Q: The target is UPF0125 protein WQ53_15140: MNALRVQVVLAWPHRFLERDLVLEEGATVADAVRQAALGHADEIAGYAVFGIAAEPSTPLRDGDRVELLRPLQADPKDARRRRAQRQRGG

The starting antibody Fv, numbered sequentially along each chain, is: VH: QVQLQQSGAELVKPGASVKLSCTPSGFTHGGASIQWVKQRPEQGLEWIGRIIPHLGATKYDPKFQGKATITADTSSNTAYLQLSSLTSEDTAVYYCASEGGKRGHIRGLAYWGQGTTVTVSS VL: DIEMTQSPSSLGVSVGEKVTMSCKSSQNLLDSNINTMRLAWYQQKPGQSPKLLIYWASTRLSGVPDRFTGTGSGTDFTLTISSVKAEDLAVYYCQQSLESPLTFGAGTKLELK

Modelled complex:
Amino acid sequence: MNALRVQVVLAWPHRFLERDLVLEEGATVADAVRQAALGHADEIAGYAVFGIAAEPSTPLRDGDRVELLRPLQADPKDARRRRAQRQRGG
Amino acid sequence: QVQLQQSGAELVKPGASVKLSCTPSGFTHGGASIQWVKQRPEQGLEWIGRIIPHLGATKYDPKFQGKATITADTSSNTAYLQLSSLTSEDTAVYYCASEGGKRGHIRGLAYWGQGTTVTVSS
Amino acid sequence: DIEMTQSPSSLGVSVGEKVTMSCKSSQNLLDSNINTMRLAWYQQKPGQSPKLLIYWASTRLSGVPDRFTGTGSGTDFTLTISSVKAEDLAVYYCQQSLESPLTFGAGTKLELK
């Protein structure tokens, strides 16, 4: 049985919440968010995996860190920068 | 070729401040966290805190709140440790370290900088 | 804070001997979310940065020789060097990563004789 060990993080300027999880092979960002149950759903405006923009349907790999983005972290300026990094980094 | 390059040794007077740097290279993703560790002469290791640079998120050992400030500059990928109101107790080697690496899961500090010696001398 | 206690503080050995050293935590280091002990071992040689040997109590980092073995669970952990080499003379630290602040033991110094 293949399992994925992933982490979910939600950050504020002076603290962050984090939780490590075991998920089944084939799990997505949505699965990780649900199982982590960090709360604060009304503060979440987007998702990333290791700083690269992601969607709820994005599949996860072993060792991934899912980042729950608050509105300031999902700012259009930040999203444009992350998109540029993705295109350059392949 | 993952490396953490730290700034050079500092000789400073009591009461001053100092800002140390740690620049990662060779990492394959932008999500590395940087941790800071203090080691006084002939003594053990003390965890100061960590930062996840692109999130701006920090955690500190309460012992170092007010003494240490951890920041990062995303344009240079550099993490910083600022130490304020220096005393002889702050004379130490300061390391940065990271769990780093590719996808796959390592839960230990696999990568260490070379250390920066700070000497506080009257 | 989770207190980490290492023993002995120093240990004299001859090349080729089997060595064990102890690390005890003030509370269980099991992360039940991932069913894993959050305990790591580091080696530090004089004048050098620490080097990760073992994480999750027993997982050897790639490139670490087979003579290094981590065992234990709960609050009691052991690092074993099956046949000491001269290059193994160092201070060995355990560290917990279950909760902040992350804490290290005071170290076990391995020295010749």
């Amino acid at each position: 049985m293949n399992a994925l060990r992933v982490q979910v993080v939600l950050a504020w300027p002076h603290r962050f919440l984090e939780r490590d999880l075991v998920l089944e092979e084939g799990a997505t960002v949505a699965d990780a968010v649900r199982q982590a149950a960090l709360g604060h759903a009304d503060e979440i405006a987007g998702y990333a995996v290791f700083g690269i923009a992601a969607e709820p349907s994005t599949p996860l790999r072993d060792g991934d860190r899912v980042e729950l983005l608050r509105p300031l972290q999902a700012d259009p300026k930040d999203a444009r920068r992350r998109r540029a990094q993705r295109q350059r980094g392949g | 070729q993952v490396q953490l390059q730290q700034s050079g040794a500092e000789l400073v007077k009591p009461g001053a401040s100092v800002k140390l740097s740690c620049t990662p290279s060779g990492f394959t993703h932008g999500g590395a966290s940087i941790q800071w560790v203090k080691q006084r002469p002939e003594q053990g290791l003390e965890w100061i805190g960590r930062i996840i640079p692109h999130l701006g998120a920090t955690k500190y050992d309460p012992k170092f709140q007010g003494k240490a400030t951890i920041t990062a500059d995303t344009s240079s990928n550099t993490a910083y440790l600022q130490l304020s109101s220096l005393t002889s107790e702050d004379t130490a080697v300061y390391y940065c370290a990271s769990e780093g690496g590719k996808r796959g899961h390592i839960r230990g500090l696999a990568y260490w900088g070379q250390g920066t010696t700070v000497t506080v001398s009257s | 804070d989770i207190e980490m206690t290492q023993s002995p503080s120093s240990l004299g050995v001859s090349v080729g001997e089997k060595v064990t050293m102890s690390c005890k935590s003030s509370q269980n280091l099991l992360d039940s979310n991932i069913n894993t002990m959050r305990l790591a071992w580091y080696q530090q040689k004089p004048g050098q940065s620490p080097k990760l040997l073992i994480y999750w109590a027993s997982t050897r980092l790639s490139g670490v020789p087979d003579r290094f073995t981590g065992t234990g669970s709960g609050t009691d952990f052991t690092l074993t060097i099956s046949s000491v080499k001269a290059e193994d003379l160092a201070v060995y630290y355990c560290q917990q990563s279950l909760e902040s602040p992350l804490t290290f033991g005071a170290g076990t110094k391995l020295e010749l004789k």

A: Structures and outcomes here are computed, with each effect judged by a prediction model's rating of the interface and nothing measured in a lab.

Q: The first round is VH L55R + VL W56Y. Leu55 lies against target Glu67, and Trp56 against target Arg5. What happens?

A: The variant scores below the starting design, which remains the incumbent. It has no reliable pose, so the contacts cannot explain why.

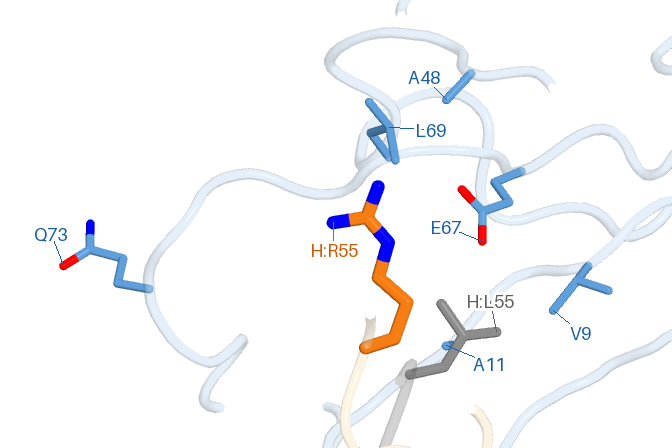
VH L55R near target Val9, Ala11 and Glu67, with the old side chain gray, the new one orange and target residues blue. Throughout, dashed lines are the polar contacts of just the one model drawn; a bond that most other predictions lack is treated as absent in the text.

Q: What about VH R50P + G104D + VL D31R? Arg50 touches target Phe16 and pairs with Glu18, Gly104 grazes target Gly63, and Asp31 sits near the like-charged target Asp20.

A: The modelled interaction gets weaker. VL Arg31 pairs with Asp20, but VH Asp104 has no steady partner, and VH Pro50 keeps only the Phe16 contact. Losing the Glu18 salt bridge may outweigh the gain.

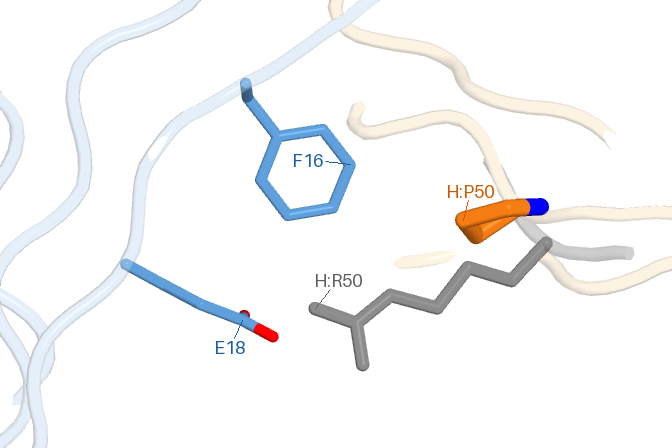
VH R50P with target Phe16 and Glu18.

Q: VH G30V + VL N33M changes residues that brush target Phe50 and the target's Arg19 to Val22 stretch, respectively. How does it fare?

A: It scores far below the incumbent, with no dependable pose. The CDR-H1 loop may need glycine's flexibility, though neither edit is isolated.

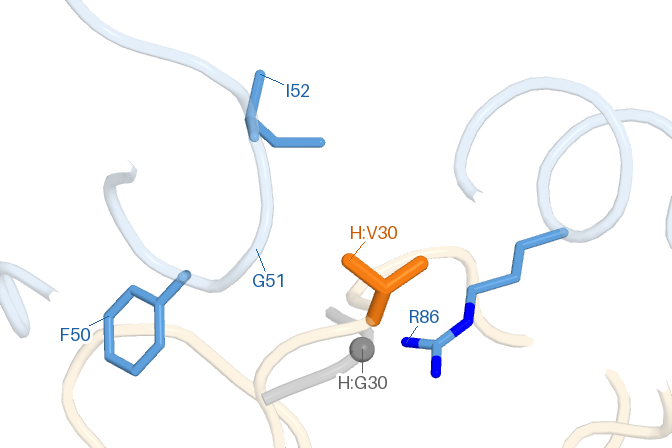
VH G30V near target Phe50, Gly51 and Ile52.

Q: Next is VH R50L + A57S + R103D + VL I34V. On the target, Arg50 pairs with Glu18, Ala57 touches Phe16, Arg103 pairs with Asp64 beside Arg61, and Ile34 covers Asp20 to Val22.

A: This is inferior by the score. Ser57 and Val34 keep their contacts, but Leu50 and Asp103 lose theirs, and VH His105 leaves target Gly63. The lost salt bridges are a likely cause.

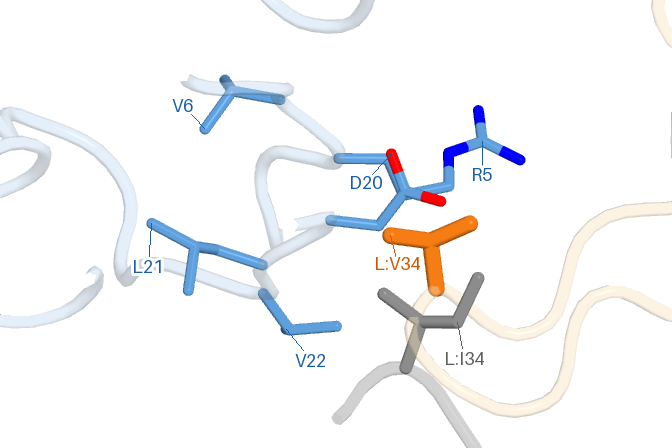
VL I34V with target Asp20, Leu21 and Val22.

Q: And VH L55T + T58I? Leu55 rests on target Glu67, while Thr58 skims target Pro13, His14 and Phe16.

A: The pair is predicted to be very damaging. No convincing pose remains to show which CDR-H2 edit matters.

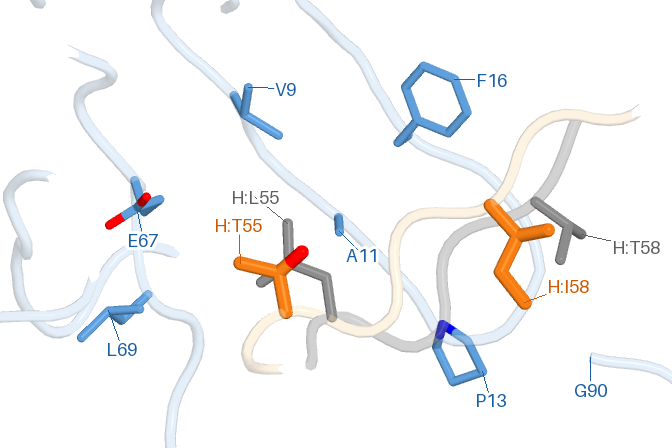
VH L55T + T58I near target Pro13, Phe16 and Glu67.

Q: Consider VH H29S + R103L + H105I + VL N33D. His29 touches target Phe50, Arg103 pairs with target Asp64, His105 meets target Gly63, and Asn33 skirts target Arg19 to Val22.

A: It scores below the incumbent. Ser29 lets go of Phe50, and the other new residues make only glancing contact. Reduced packing and the missing salt bridge probably both count.

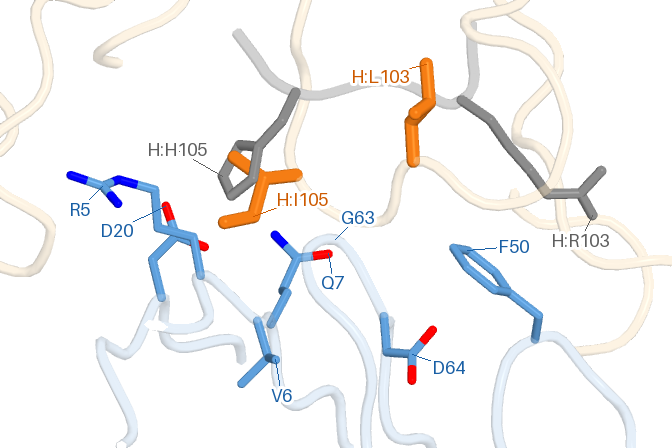
VH H105I + R103L near target Gln7, Gly63 and Asp64.

Q: What comes of VH G31K + VL T36K? Gly31's backbone hydrogen-bonds to target Arg65, and Thr36 hydrogen-bonds to target Arg5.

A: They are predicted to be tolerated, scoring about level with the incumbent, which stays. Lys31 keeps the backbone bond and adds packing on target Phe50. That may offset Lys36 facing Arg5's like charge and VH His54 leaving target Gly51.

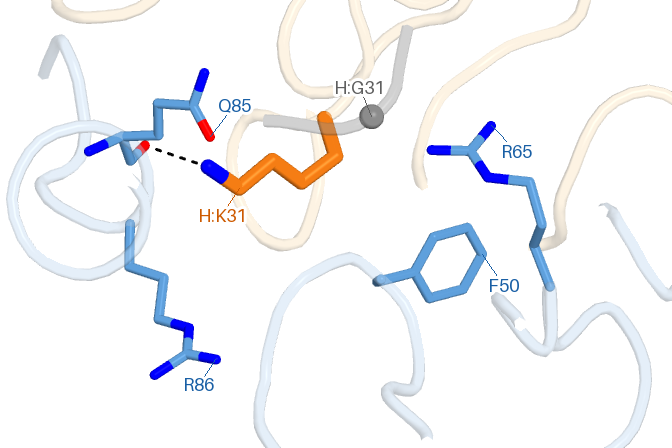
VH G31K with target Phe50 and Arg65.

Q: Take VH G31L + A32V + L55E + R107W. Gly31 bonds to target Arg65, Ala32 grazes it, Leu55 touches target Glu67, and Arg107 has no steady partner.

A: The modelled interaction gets much weaker, and the pose becomes uncertain. Glu55 could repel Glu67, but any of the edits might be responsible.

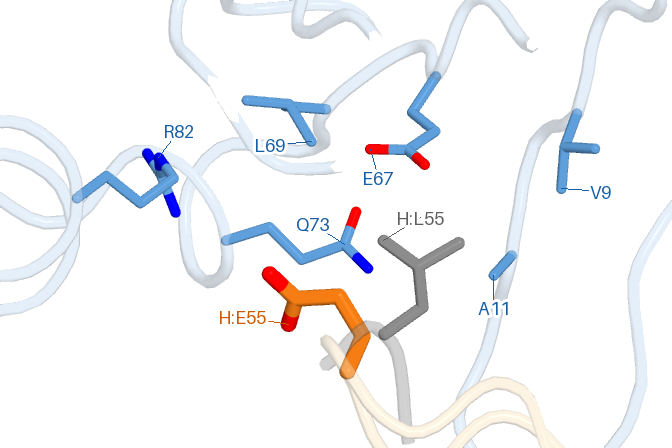
VH L55E laid onto the earlier pose, near target Glu67 and Leu69.

Q: VH R107F + VL T36K replaces the unpartnered Arg107 and the threonine bonded to target Arg5. The result?

A: By the score, it is inferior. Phe107 lies against target Asp20, while Lys36 makes no lasting contact. T36K was tolerated in other company, so suspicion leans toward putting an aromatic ring beside that acid.

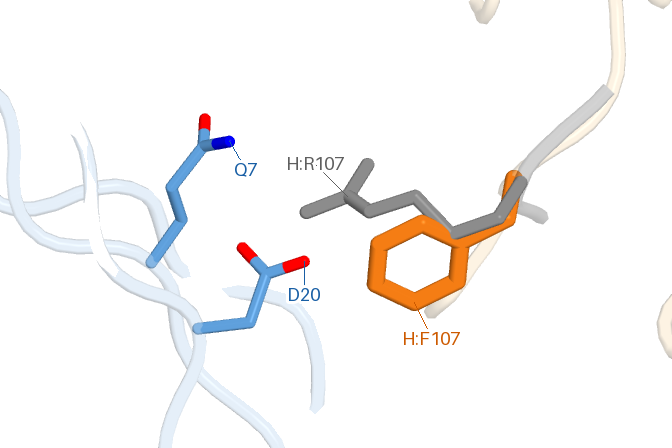
VH R107F with target Gln7 and Asp20.

Q: How about VH H29L + L55T + A57F, where the old residues touch target Phe50, Glu67 and Phe16, respectively?

A: It scores far below the incumbent and lacks a trustworthy pose. Phe57 might crowd Phe16, although L55T also featured in an earlier large drop.

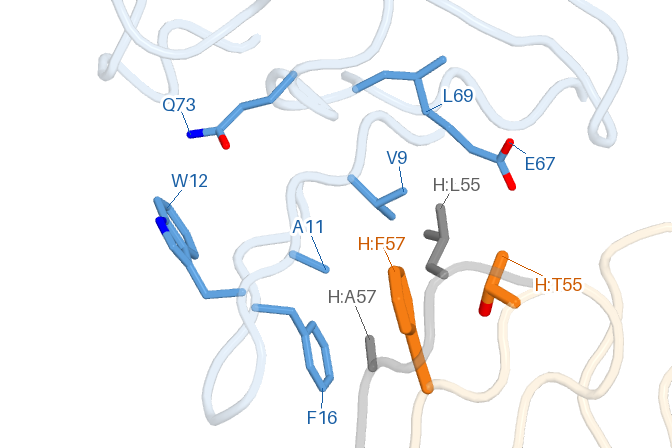
VH L55T + A57F near target Ala11, Phe16 and Glu67.

Q: Now VH I52L + H54N + VL R38Y. Ile52 brushes target Val9 and Arg65, His54 touches target Gly51 and bonds to Glu67, and Arg38 pairs with target Asp20.

A: This scores above the incumbent and replaces it. Leu52 nestles against target Val9 and Phe16, Asn54 hydrogen-bonds to both Arg65 and Glu67, and Tyr38 hydrogen-bonds to Asp20, which VL Asp31 no longer crowds. Leucine's shape seems to fit the hydrophobic patch, and an amide can serve both a base and an acid, but the credit is shared.

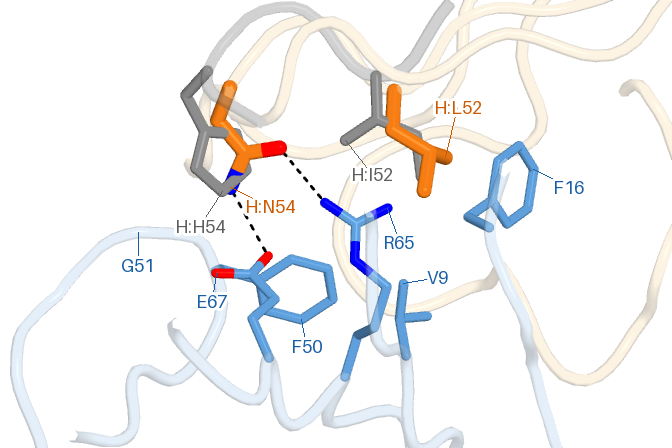
VH H54N + I52L with target Val9, Phe16, Arg65 and Glu67.

Q: What of VH G31R + R107I? Gly31 still bonds to target Arg65, and Arg107 now forms a salt bridge with target Asp20.

A: The prediction is that they are severely damaging, with no settled pose. Lysine was tolerated at VH 31, so losing the Asp20 pairing is the more tempting explanation, though unproven.

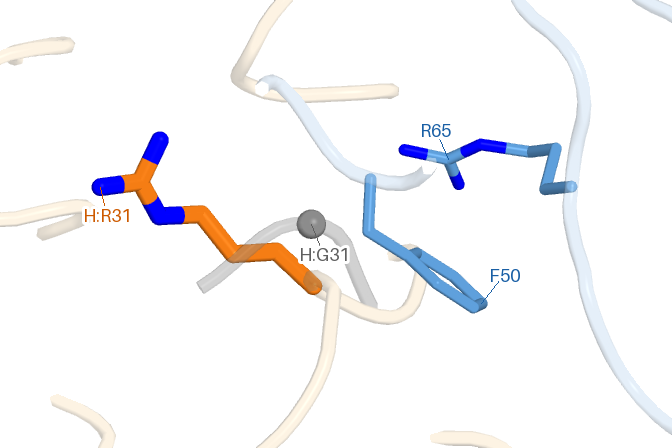
VH G31R laid onto the earlier pose, near target Phe50 and Arg65.

Q: In VH S33T + G104D, the old residues lightly touch target Arg65 and Gln7, respectively. What follows?

A: A weaker modelled interaction. Thr33 still grazes Arg65 and Asp104 finds no partner, while VH Leu55 leaves target Glu67 and VL Thr36 loses its bond to target Arg5. The edits may nudge the binder out of place.

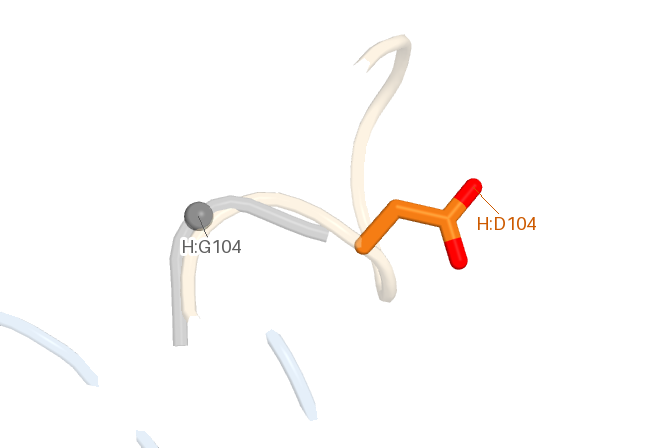
VH G104D, with the old binder laid onto the new pose and no target residue near enough to draw.

Q: And VH G31A + I106F? Gly31 has its backbone bond to target Arg65, and Ile106 has no regular target contact.

A: The pair is superior by the score and becomes the incumbent. Neither new residue steadily touches the target. Instead, VH Ala32 takes over the Arg65 bond and meets target Phe50, and the VH Gly104 backbone bonds to target Gln7. VH Leu55 leaves target Glu67, and VH His105 leaves target Gly63. The benefit looks indirect, perhaps through loop shape.

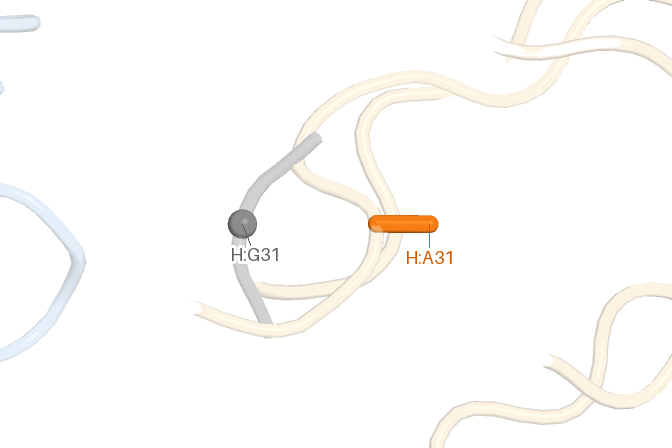
VH G31A, with the old binder laid onto the new pose and no target residue within drawing range.

Q: Then comes VH L52I + L55Y + VL Y38N. Leu52 touches target Phe16, Leu55 now rests on target Ala11, and Tyr38 bonds to target Asp20.

A: The variant scores far below the incumbent, and its placement is unreliable. All three edits disturb working contacts, so the cause stays open.

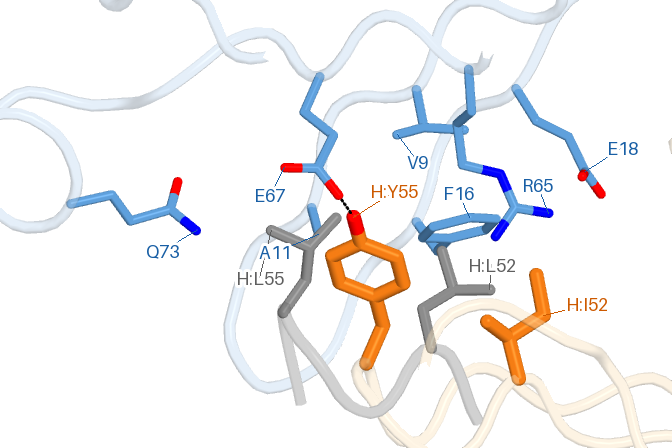
VH L55Y + L52I near target Val9, Ala11 and Phe16.

Q: What happens with VH K102R + A110L + VL I34T + L102F? VH Lys102 touches target Phe50 and Gly63 and pairs with Asp64. Ile34 covers target Asp20 to Val22, while Ala110 and VL Leu102 have no steady target contact.

A: The set is predicted to be advantageous and is carried forward. VH Arg102 keeps lysine's contacts, bonds to the target Asp62 backbone and lies against target Arg61 despite the like charge. Thr34 retains its packing, VL Asn33 settles on target Arg19, and Leu110 and Phe102 remain unengaged. Arginine's broader hydrogen-bonding head plausibly helps, though it is not tested alone.

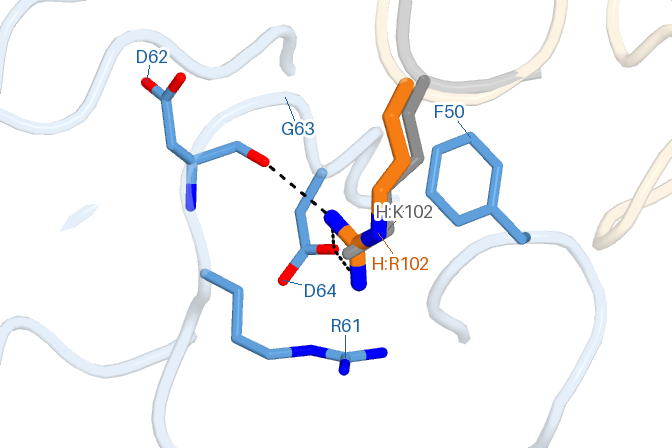
VH K102R with target Phe50 and Arg61 through Asp64.

Q: How does VH R50L + VL Y38R do? Arg50 touches target Phe16 and pairs with Glu18, and Tyr38 bonds to and lies against target Asp20.

A: It is far inferior by the score. Leu50 keeps Phe16, VH Lys59 picks up Glu18, and Arg38 pairs with Asp20. However, VH Arg107 loses Asp20, VH Arg102 loses target Asp64, and VH His105 leaves target Arg5. The new salt bridges apparently cannot make up for a loosened CDR-H3.

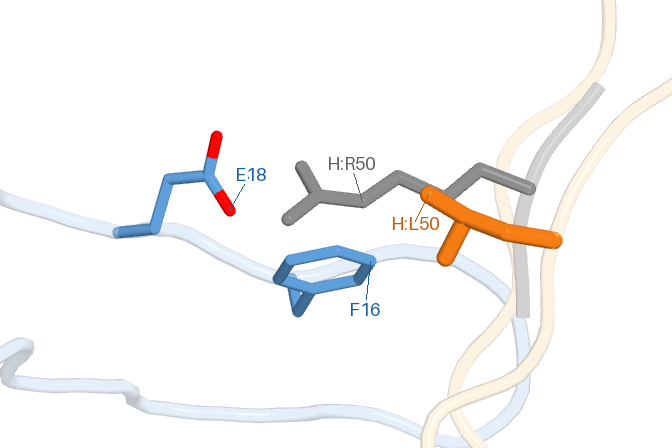
VH R50L with target Phe16 and Glu18.

Q: And VH R102E + VL N33K + Y38K? Arg102 grips the target's Arg61 to Asp64 loop, Asn33 touches target Arg19, and Tyr38 bonds to target Asp20.

A: The modelled interaction becomes far weaker. Glu102 only skims target Phe50 and Gly63, and Lys33 faces Arg19's like charge. Lys38 pairs with Asp20, but VH Arg107 loses that partner and VL Thr36 its bond to target Arg5. Mismatched charges and competition for Asp20 are likely reasons.

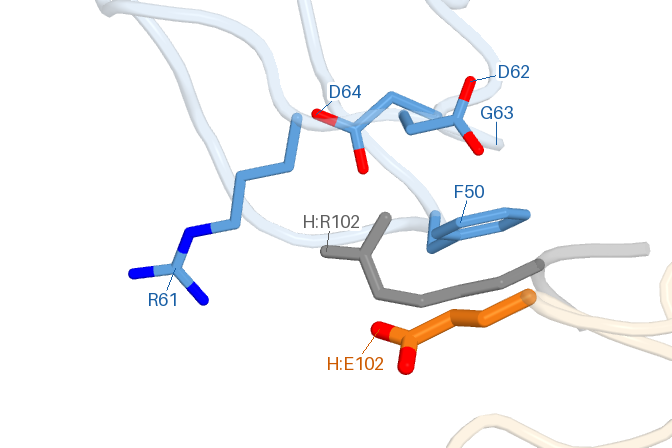
VH R102E with target Phe50 and Arg61 through Asp64.

Q: Which design is best overall?

A: The incumbent carrying VH G31A + I52L + H54N + K102R + I106F + A110L and VL I34T + R38Y + L102F. It scores far above the start, with a confidently predicted interface: VH: QVQLQQSGAELVKPGASVKLSCTPSGFTHGAASIQWVKQRPEQGLEWIGRILPNLGATKYDPKFQGKATITADTSSNTAYLQLSSLTSEDTAVYYCASEGGRRGHFRGLLYWGQGTTVTVSS VL: DIEMTQSPSSLGVSVGEKVTMSCKSSQNLLDSNTNTMYLAWYQQKPGQSPKLLIYWASTRLSGVPDRFTGTGSGTDFTLTISSVKAEDLAVYYCQQSLESPFTFGAGTKLELK

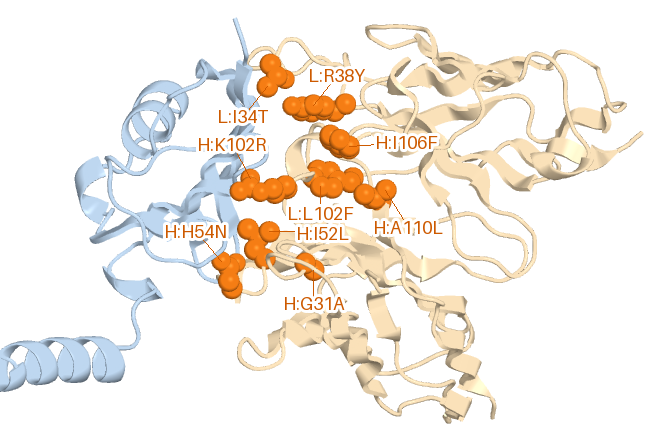
The whole final complex, with the target pale blue, the binder pale orange and side chains that differ from the start as orange spheres.

Q: What does this target want from a binder?

A: The predictions favor arginines facing its acids: VH 50 at Glu18, VH 102 at Asp64 and VH 107 at Asp20. They favor neutral hydrogen-bonding side chains alongside: VL Tyr38 at Asp20, VL Thr36 at Arg5, and VH Asn54 at Arg65 and Glu67. VH Leu52, Leu55 and Ala57 cover the target's hydrophobic Val9, Ala11 and Phe16, while VH His29 and Ala32 meet its Phe50, and VL Trp56 meets its Arg5.

They disfavor replacing VH Arg50 or Leu55, acids at VH 102 to 104, and restoring a positive charge at VL 38 once VH Arg107 holds Asp20. Every round combines edits, so these preferences are inferred from groups of changes.